A phenylalanine lies exposed on a β-strand of the cold-shock DNA-binding domain protein from Anaerococcus, our target. With its aromatic neighbours it forms a hydrophobic face bordered by charged loops. All structures and binding effects described here are computed, and none is measured in a laboratory.

Target sequence: MKMEGKVKFFDNKKGFGFIESESGDYFFHYSEIISDKVYKTIENGARVEFDVKDFGRGDTAFNVKKRS

Starting minibinder, 93 residues: DEYEYEDTVTIRRYKDTGEIYLYYGGERIRLRSPEDFARFLRSKGVDERYALRFARMIMNYMEEIDIGVIKFPFFREEEKKRFLDIMKDIVER

Modelled complex:
Amino acid sequence: MKMEGKVKFFDNKKGFGFIESESGDYFFHYSEIISDKVYKTIENGARVEFDVKDFGRGDTAFNVKKRS
Amino acid sequence: DEYEYEDTVTIRRYKDTGEIYLYYGGERIRLRSPEDFARFLRSKGVDERYALRFARMIMNYMEEIDIGVIKFPFFREEEKKRFLDIMKDIVER
């Protein structure tokens, strides 16, 4: 399920963060960030699109992509 | 009708009271401390080496950055393994 949100927090050291959306806050791991860079990071406040499994009811965020 | 995923864990923090509750399989558990969360994780097969450290980290971040709800697909076979690997990575970093 495609969703949109804003990075509420990303911990560069631990490699995880949370995305704020209308349906709640979603956990994500850095490995889910879509980026060409070796070190995948994303700034706090970045607008993102992402996927959740089963209509957002029980999944973490994956395929996290920064919106332009 | 809303459908609850029986193998999904939801953790909700109430901003007004600071109370944190864990919901799983129709049950509601008050998490008064990270030890309560860790005990739940261990009861679901999470290795004791990681359970408390992860519980402390999650509950601390929920308060520090005002996170209201977190959901984990904790017991789906494919997602469970991936999530456990992620948990280890985060705890060990």

That phenylalanine is Phe16, and its neighbours are Phe9, Phe18 and Phe27. The binder meets them with helices 2 and 3, strand 4 and the loop before that strand. The starting design is the current lead until a variant scores above it.

## Trial 1: M57I

M57I, in helix 2, is predicted to boost binding and enters the current lead. Methionine rests against target Phe16; isoleucine keeps that contact and also reaches target Lys14. Elsewhere, binder Phe83 gains contact with target Phe27. The branched, less flexible side chain may settle the helix more firmly.

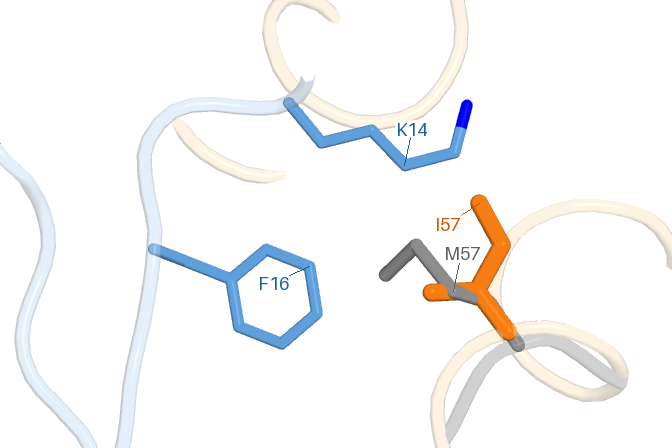
M57I beside target Lys14 and Phe16, with the old side chain gray, the new one orange and target residues blue. These views use one predicted model apiece and draw its polar contacts as dashes; the text goes by what most predictions agree on, which may be fewer bonds.

## Trial 2: R76H

The loop edit R76H leaves predicted binding about unchanged and is not kept. Arginine's salt bridge to target Asp59 gives way to a glancing contact between histidine and target Arg57, suggesting that the bridge contributes little.

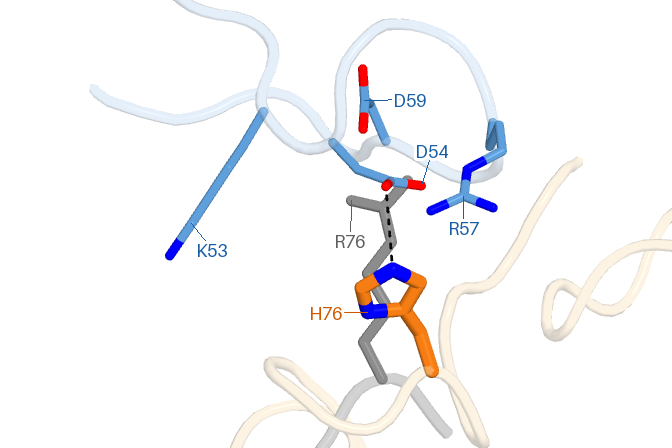
R76H with target Lys53, Asp54, Arg57 and Asp59.

## Trial 3: I90R

With I90R in helix 3, predicted binding is far weaker. Isoleucine nestles among target Phe16, Phe27 and His29. The variant cannot be placed reliably, so its contacts are unknown, but a long, charged side chain probably suits this aromatic patch poorly.

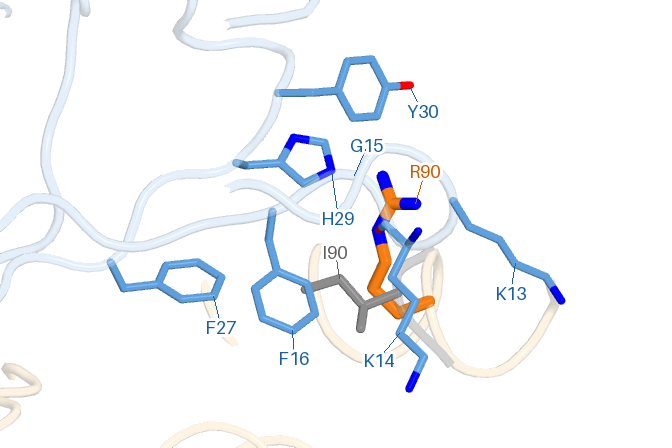
I90R with target residues including Phe16, Phe27 and His29.

## Trial 4: I57Q and R82H

Together, I57Q and R82H score far below the current lead. They replace helix 2's hydrophobic contact with target Lys14 and Phe16 and the helix 3 arginine that pairs with target Glu32. No dependable model of the complex emerges, and either edit could be responsible.

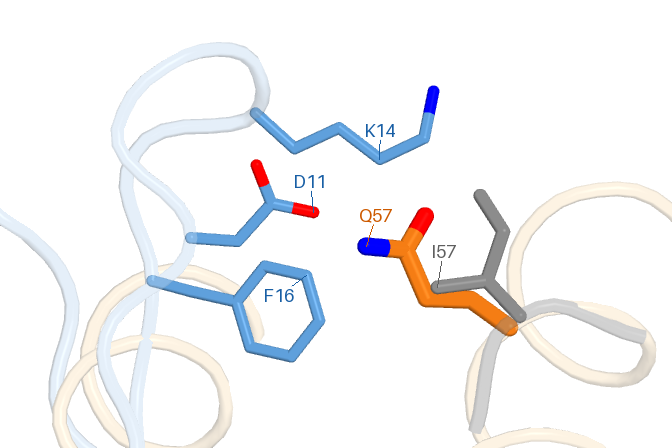
I57Q near target Asp11, Lys14 and Phe16, with the variant overlaid on the earlier design's pose.

## Trial 5: I57E

I57E is predicted to diminish binding. Glutamate could in principle pair with target Lys14, but it probably covers target Phe16 less well than isoleucine does. The variant's placement is uncertain, so this explanation is tentative.

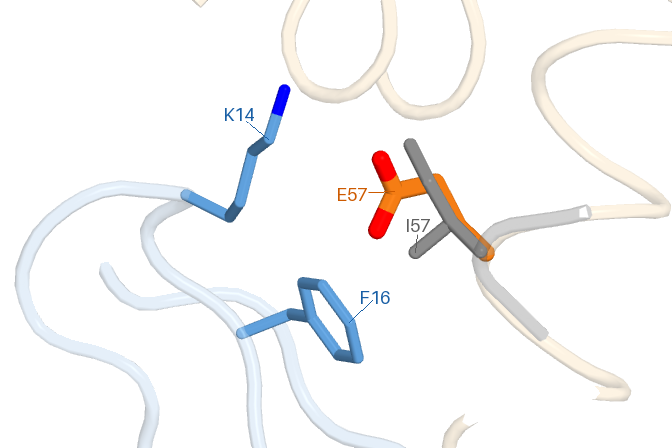
I57E beside target Lys14 and Phe16.

## Trial 6: K71Y

Predicted binding is stronger with K71Y in strand 4, so the current lead now carries M57I and K71Y. Both side chains lie against target Gly58, but a flat ring may cover glycine's exposed backbone better. Binder Arg76 also gains a hydrogen bond to that backbone, and binder Ile67 reaches target Lys8.

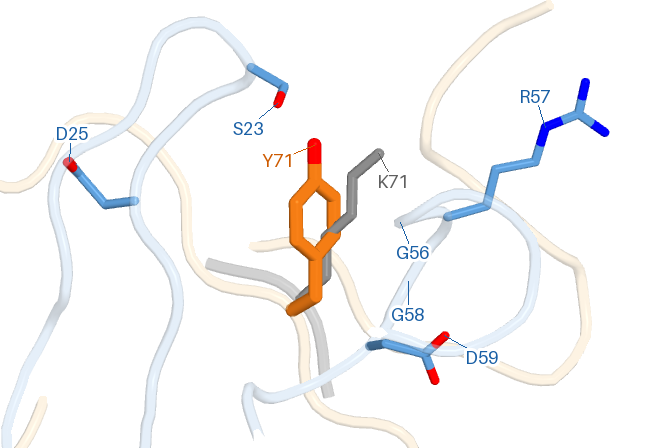
K71Y with target Ser23, Asp25 and the loop from Gly56 to Asp59.

## Trial 7: I65N

I65N, at the end of helix 2, scores below the current lead. Isoleucine spans target Phe9 and Phe18, whereas asparagine touches only Phe9. A polar amide seems a poor substitute for hydrocarbon between these rings.

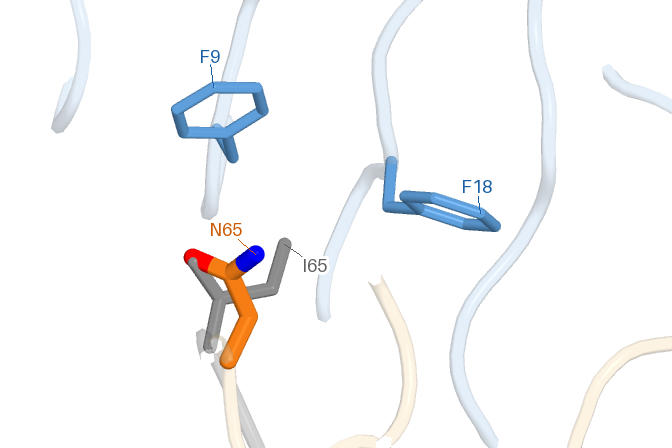
I65N beside target Phe9 and Phe18.

## Trial 8: I70T and E79S

The pair I70T and E79S is predicted to boost binding greatly, and both join the current lead. In strand 4, threonine keeps isoleucine's contact with target Phe18 and adds a hydrogen bond to the backbone of target Asp25. In the following loop, serine trades glutamate's salt bridge with target Lys53 for a hydrogen bond to target Asp59.

Binder Val69 now bonds backbone to backbone with target Asp25, and binder Tyr71 reaches target Tyr26. Better strand pairing may explain the gain, as may removing a negative charge near Asp59. Neither edit is tested alone.

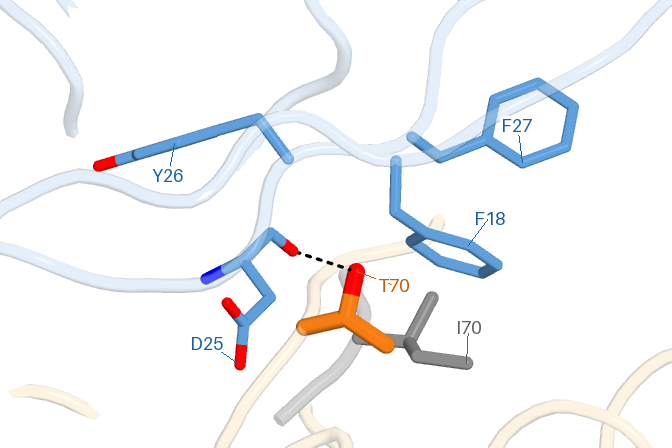
I70T with target Phe18, Asp25, Tyr26 and Phe27.

## Trial 9: V69E and Y71R

With V69E and Y71R in strand 4, predicted binding is much weaker. Glutamate loses valine's backbone bond to target Asp25, perhaps through charge repulsion, and binder Thr70 loses its bond there too. Arginine lies along target Arg57 and Gly58 but lacks tyrosine's contacts with Tyr26 and Asp59. Strand pairing appears to loosen, though the edits' effects cannot be separated.

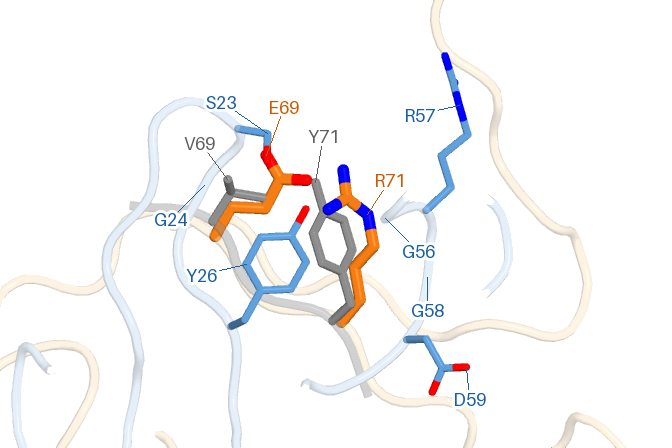
V69E and Y71R with target residues including Tyr26, Arg57, Gly58 and Asp59.

## Trial 10: F83E

F83E, in helix 3, is predicted to diminish binding. Phenylalanine sits against target Phe27 and Thr60. Glutamate hydrogen-bonds to Thr60, but leaves Phe27 and brings its charge near target Asp59, which loses its bond to binder Ser79. Lost packing and repulsion probably outweigh the new bond.

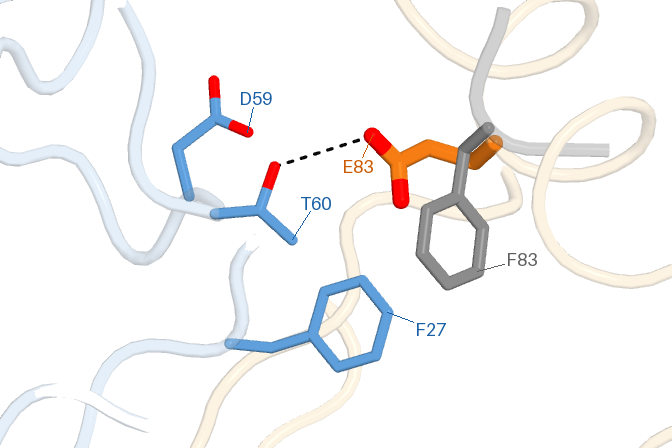
F83E with target Phe27, Asp59 and Thr60.

## Trial 11: I65N and I67V

The variant carrying I65N and I67V scores below the current lead. Asparagine again keeps target Phe9 and loses Phe18. In the adjoining loop, valine preserves isoleucine's contacts with target Phe18 and Asp25. Trial 7 makes I65N the likelier cause, but valine's own effect is unknown.

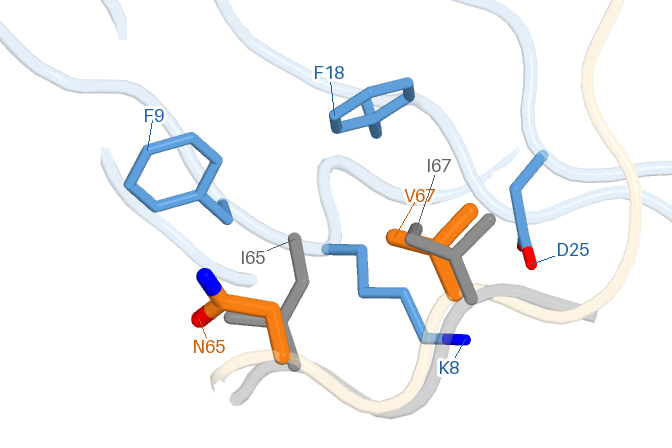
I65N and I67V with target Lys8, Phe9, Phe18 and Asp25.

## Trial 12: I86M

I86M, in helix 3, scores about level with the current lead and is not adopted. Isoleucine touches target Phe27 and His29, while methionine touches His29 and Glu32. The position seems to tolerate another hydrophobic shape.

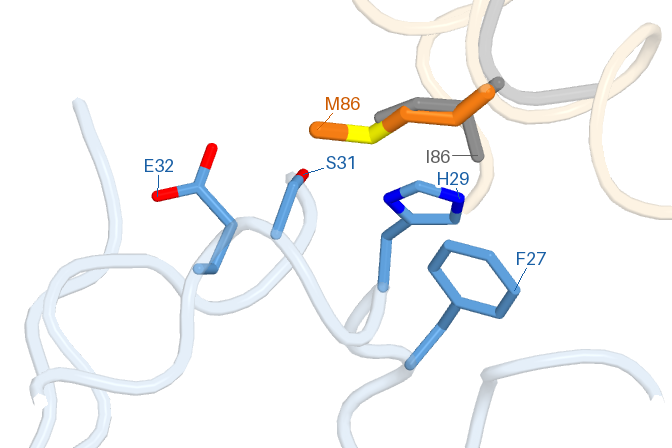
I86M with target Phe27, His29, Ser31 and Glu32.

## Trial 13: F72W and I90F

Combining F72W and I90F is predicted to diminish binding sharply. In strand 4, tryptophan keeps target Phe27 and adds Thr60. Binder Phe90 retains target Phe16 and Phe27 and bonds to Lys14 through the backbone, but loses His29. Binder Gly68 and Val69 both lose their backbone bonds to target Asp25, so extra bulk at either edited position may push the strand out of place.

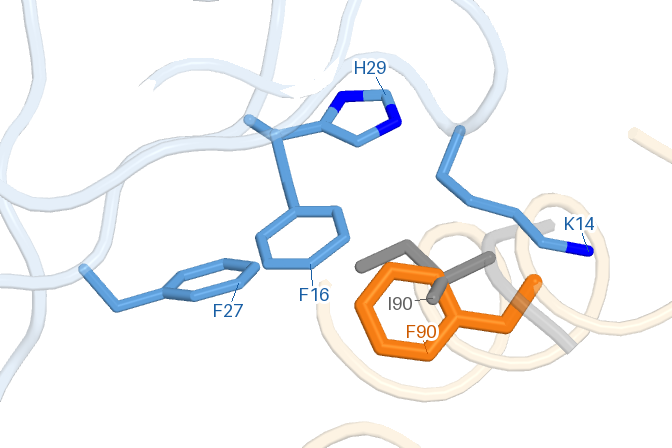
I90F with target Lys14, Phe16, Phe27 and His29.

## Trial 14: I67N

Predicted binding is far weaker after I67N, in the loop before strand 4. Isoleucine lies against target Phe18 and Asp25, whereas asparagine only grazes Asp25. Binder Phe72 now reaches Phe18 and binder Tyr71 pairs with the Asp25 backbone, suggesting a shift that fails to make up for the lost hydrophobic contact.

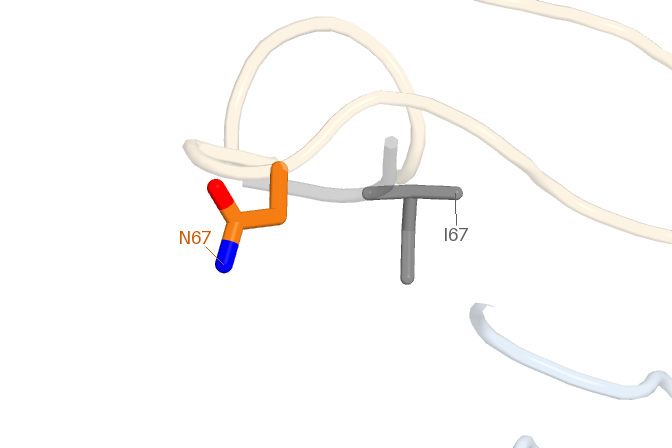
I67N, with the old binder overlaid on the new pose and no target residue near enough to draw.

## Trial 15: Y61Q

Y61Q, in helix 2, scores far below the current lead. Tyrosine contacts target Phe9, Asp11 and Phe16 and hydrogen-bonds to Asp11. Glutamine still touches both rings but loses Asp11, and binder Thr70 loses its bond to target Asp25. Tyrosine probably fits because it offers a broad ring with a hydroxyl at the tip.

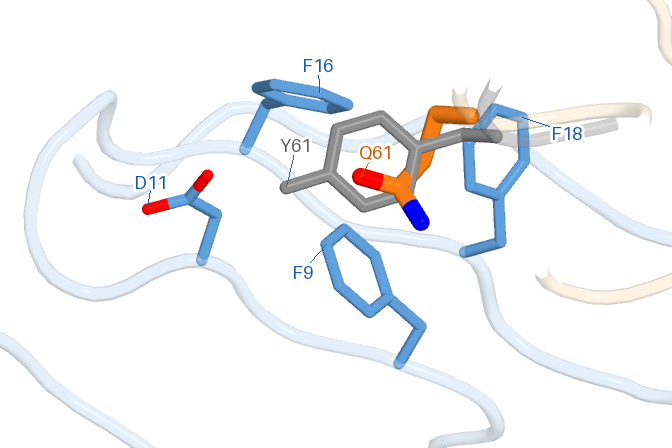
Y61Q with target Phe9, Asp11, Phe16 and Phe18.

## Trial 16: I90E

I90E makes predicted binding much weaker. Isoleucine's contacts with target Lys14, Phe16, Phe27 and His29 disappear, and glutamate touches only Lys13. Binder Ile57 also leaves target Lys14 and Phe16. As with arginine, the aromatic patch appears to disfavor a charge, while the phenylalanine variant hints that size may matter too.

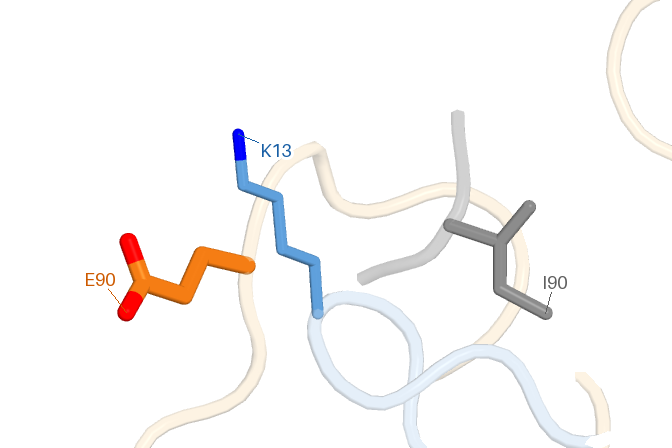
I90E near target Lys13, with the old binder overlaid on the new pose.

## The final design and the target's preferences

The best design is the trial 8 variant, carrying M57I, I70T, K71Y and E79S. Its predicted binding is far stronger than the starting design's, and its interface is modelled with confidence.

Final sequence: DEYEYEDTVTIRRYKDTGEIYLYYGGERIRLRSPEDFARFLRSKGVDERYALRFARIIMNYMEEIDIGVTYFPFFREESKKRFLDIMKDIVER

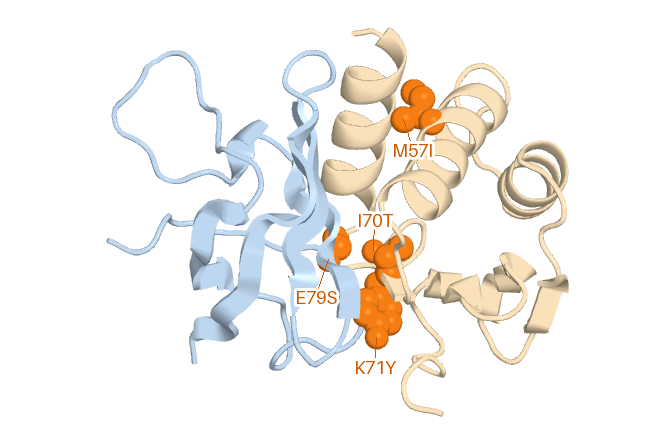
The final complex, with the target pale blue, the binder pale orange and side chains that differ from the start as orange spheres.

The predictions favor hydrophobic cover for the target's aromatic face: isoleucine at binder positions 57, 65, 67 and 90, and phenylalanine at 83. Tyrosine is favored at 61, where it spans target rings and Asp11, and at 71, against target Tyr26 and Gly58. Binder positions 76 and 86 tolerate the substitutions tried.

Along the edge of that face, the predictions favor hydrogen bonds from binder Gly68, Val69 and Thr70 to target Asp25, with the small hydroxyl residues Thr70 and Ser79 supported as a pair. They disfavor charges or amides in place of the residues covering the phenylalanines. Less certainly, they also disfavor new acidic side chains beside target Asp25 or Asp59, and added bulk that disturbs the strand pairing.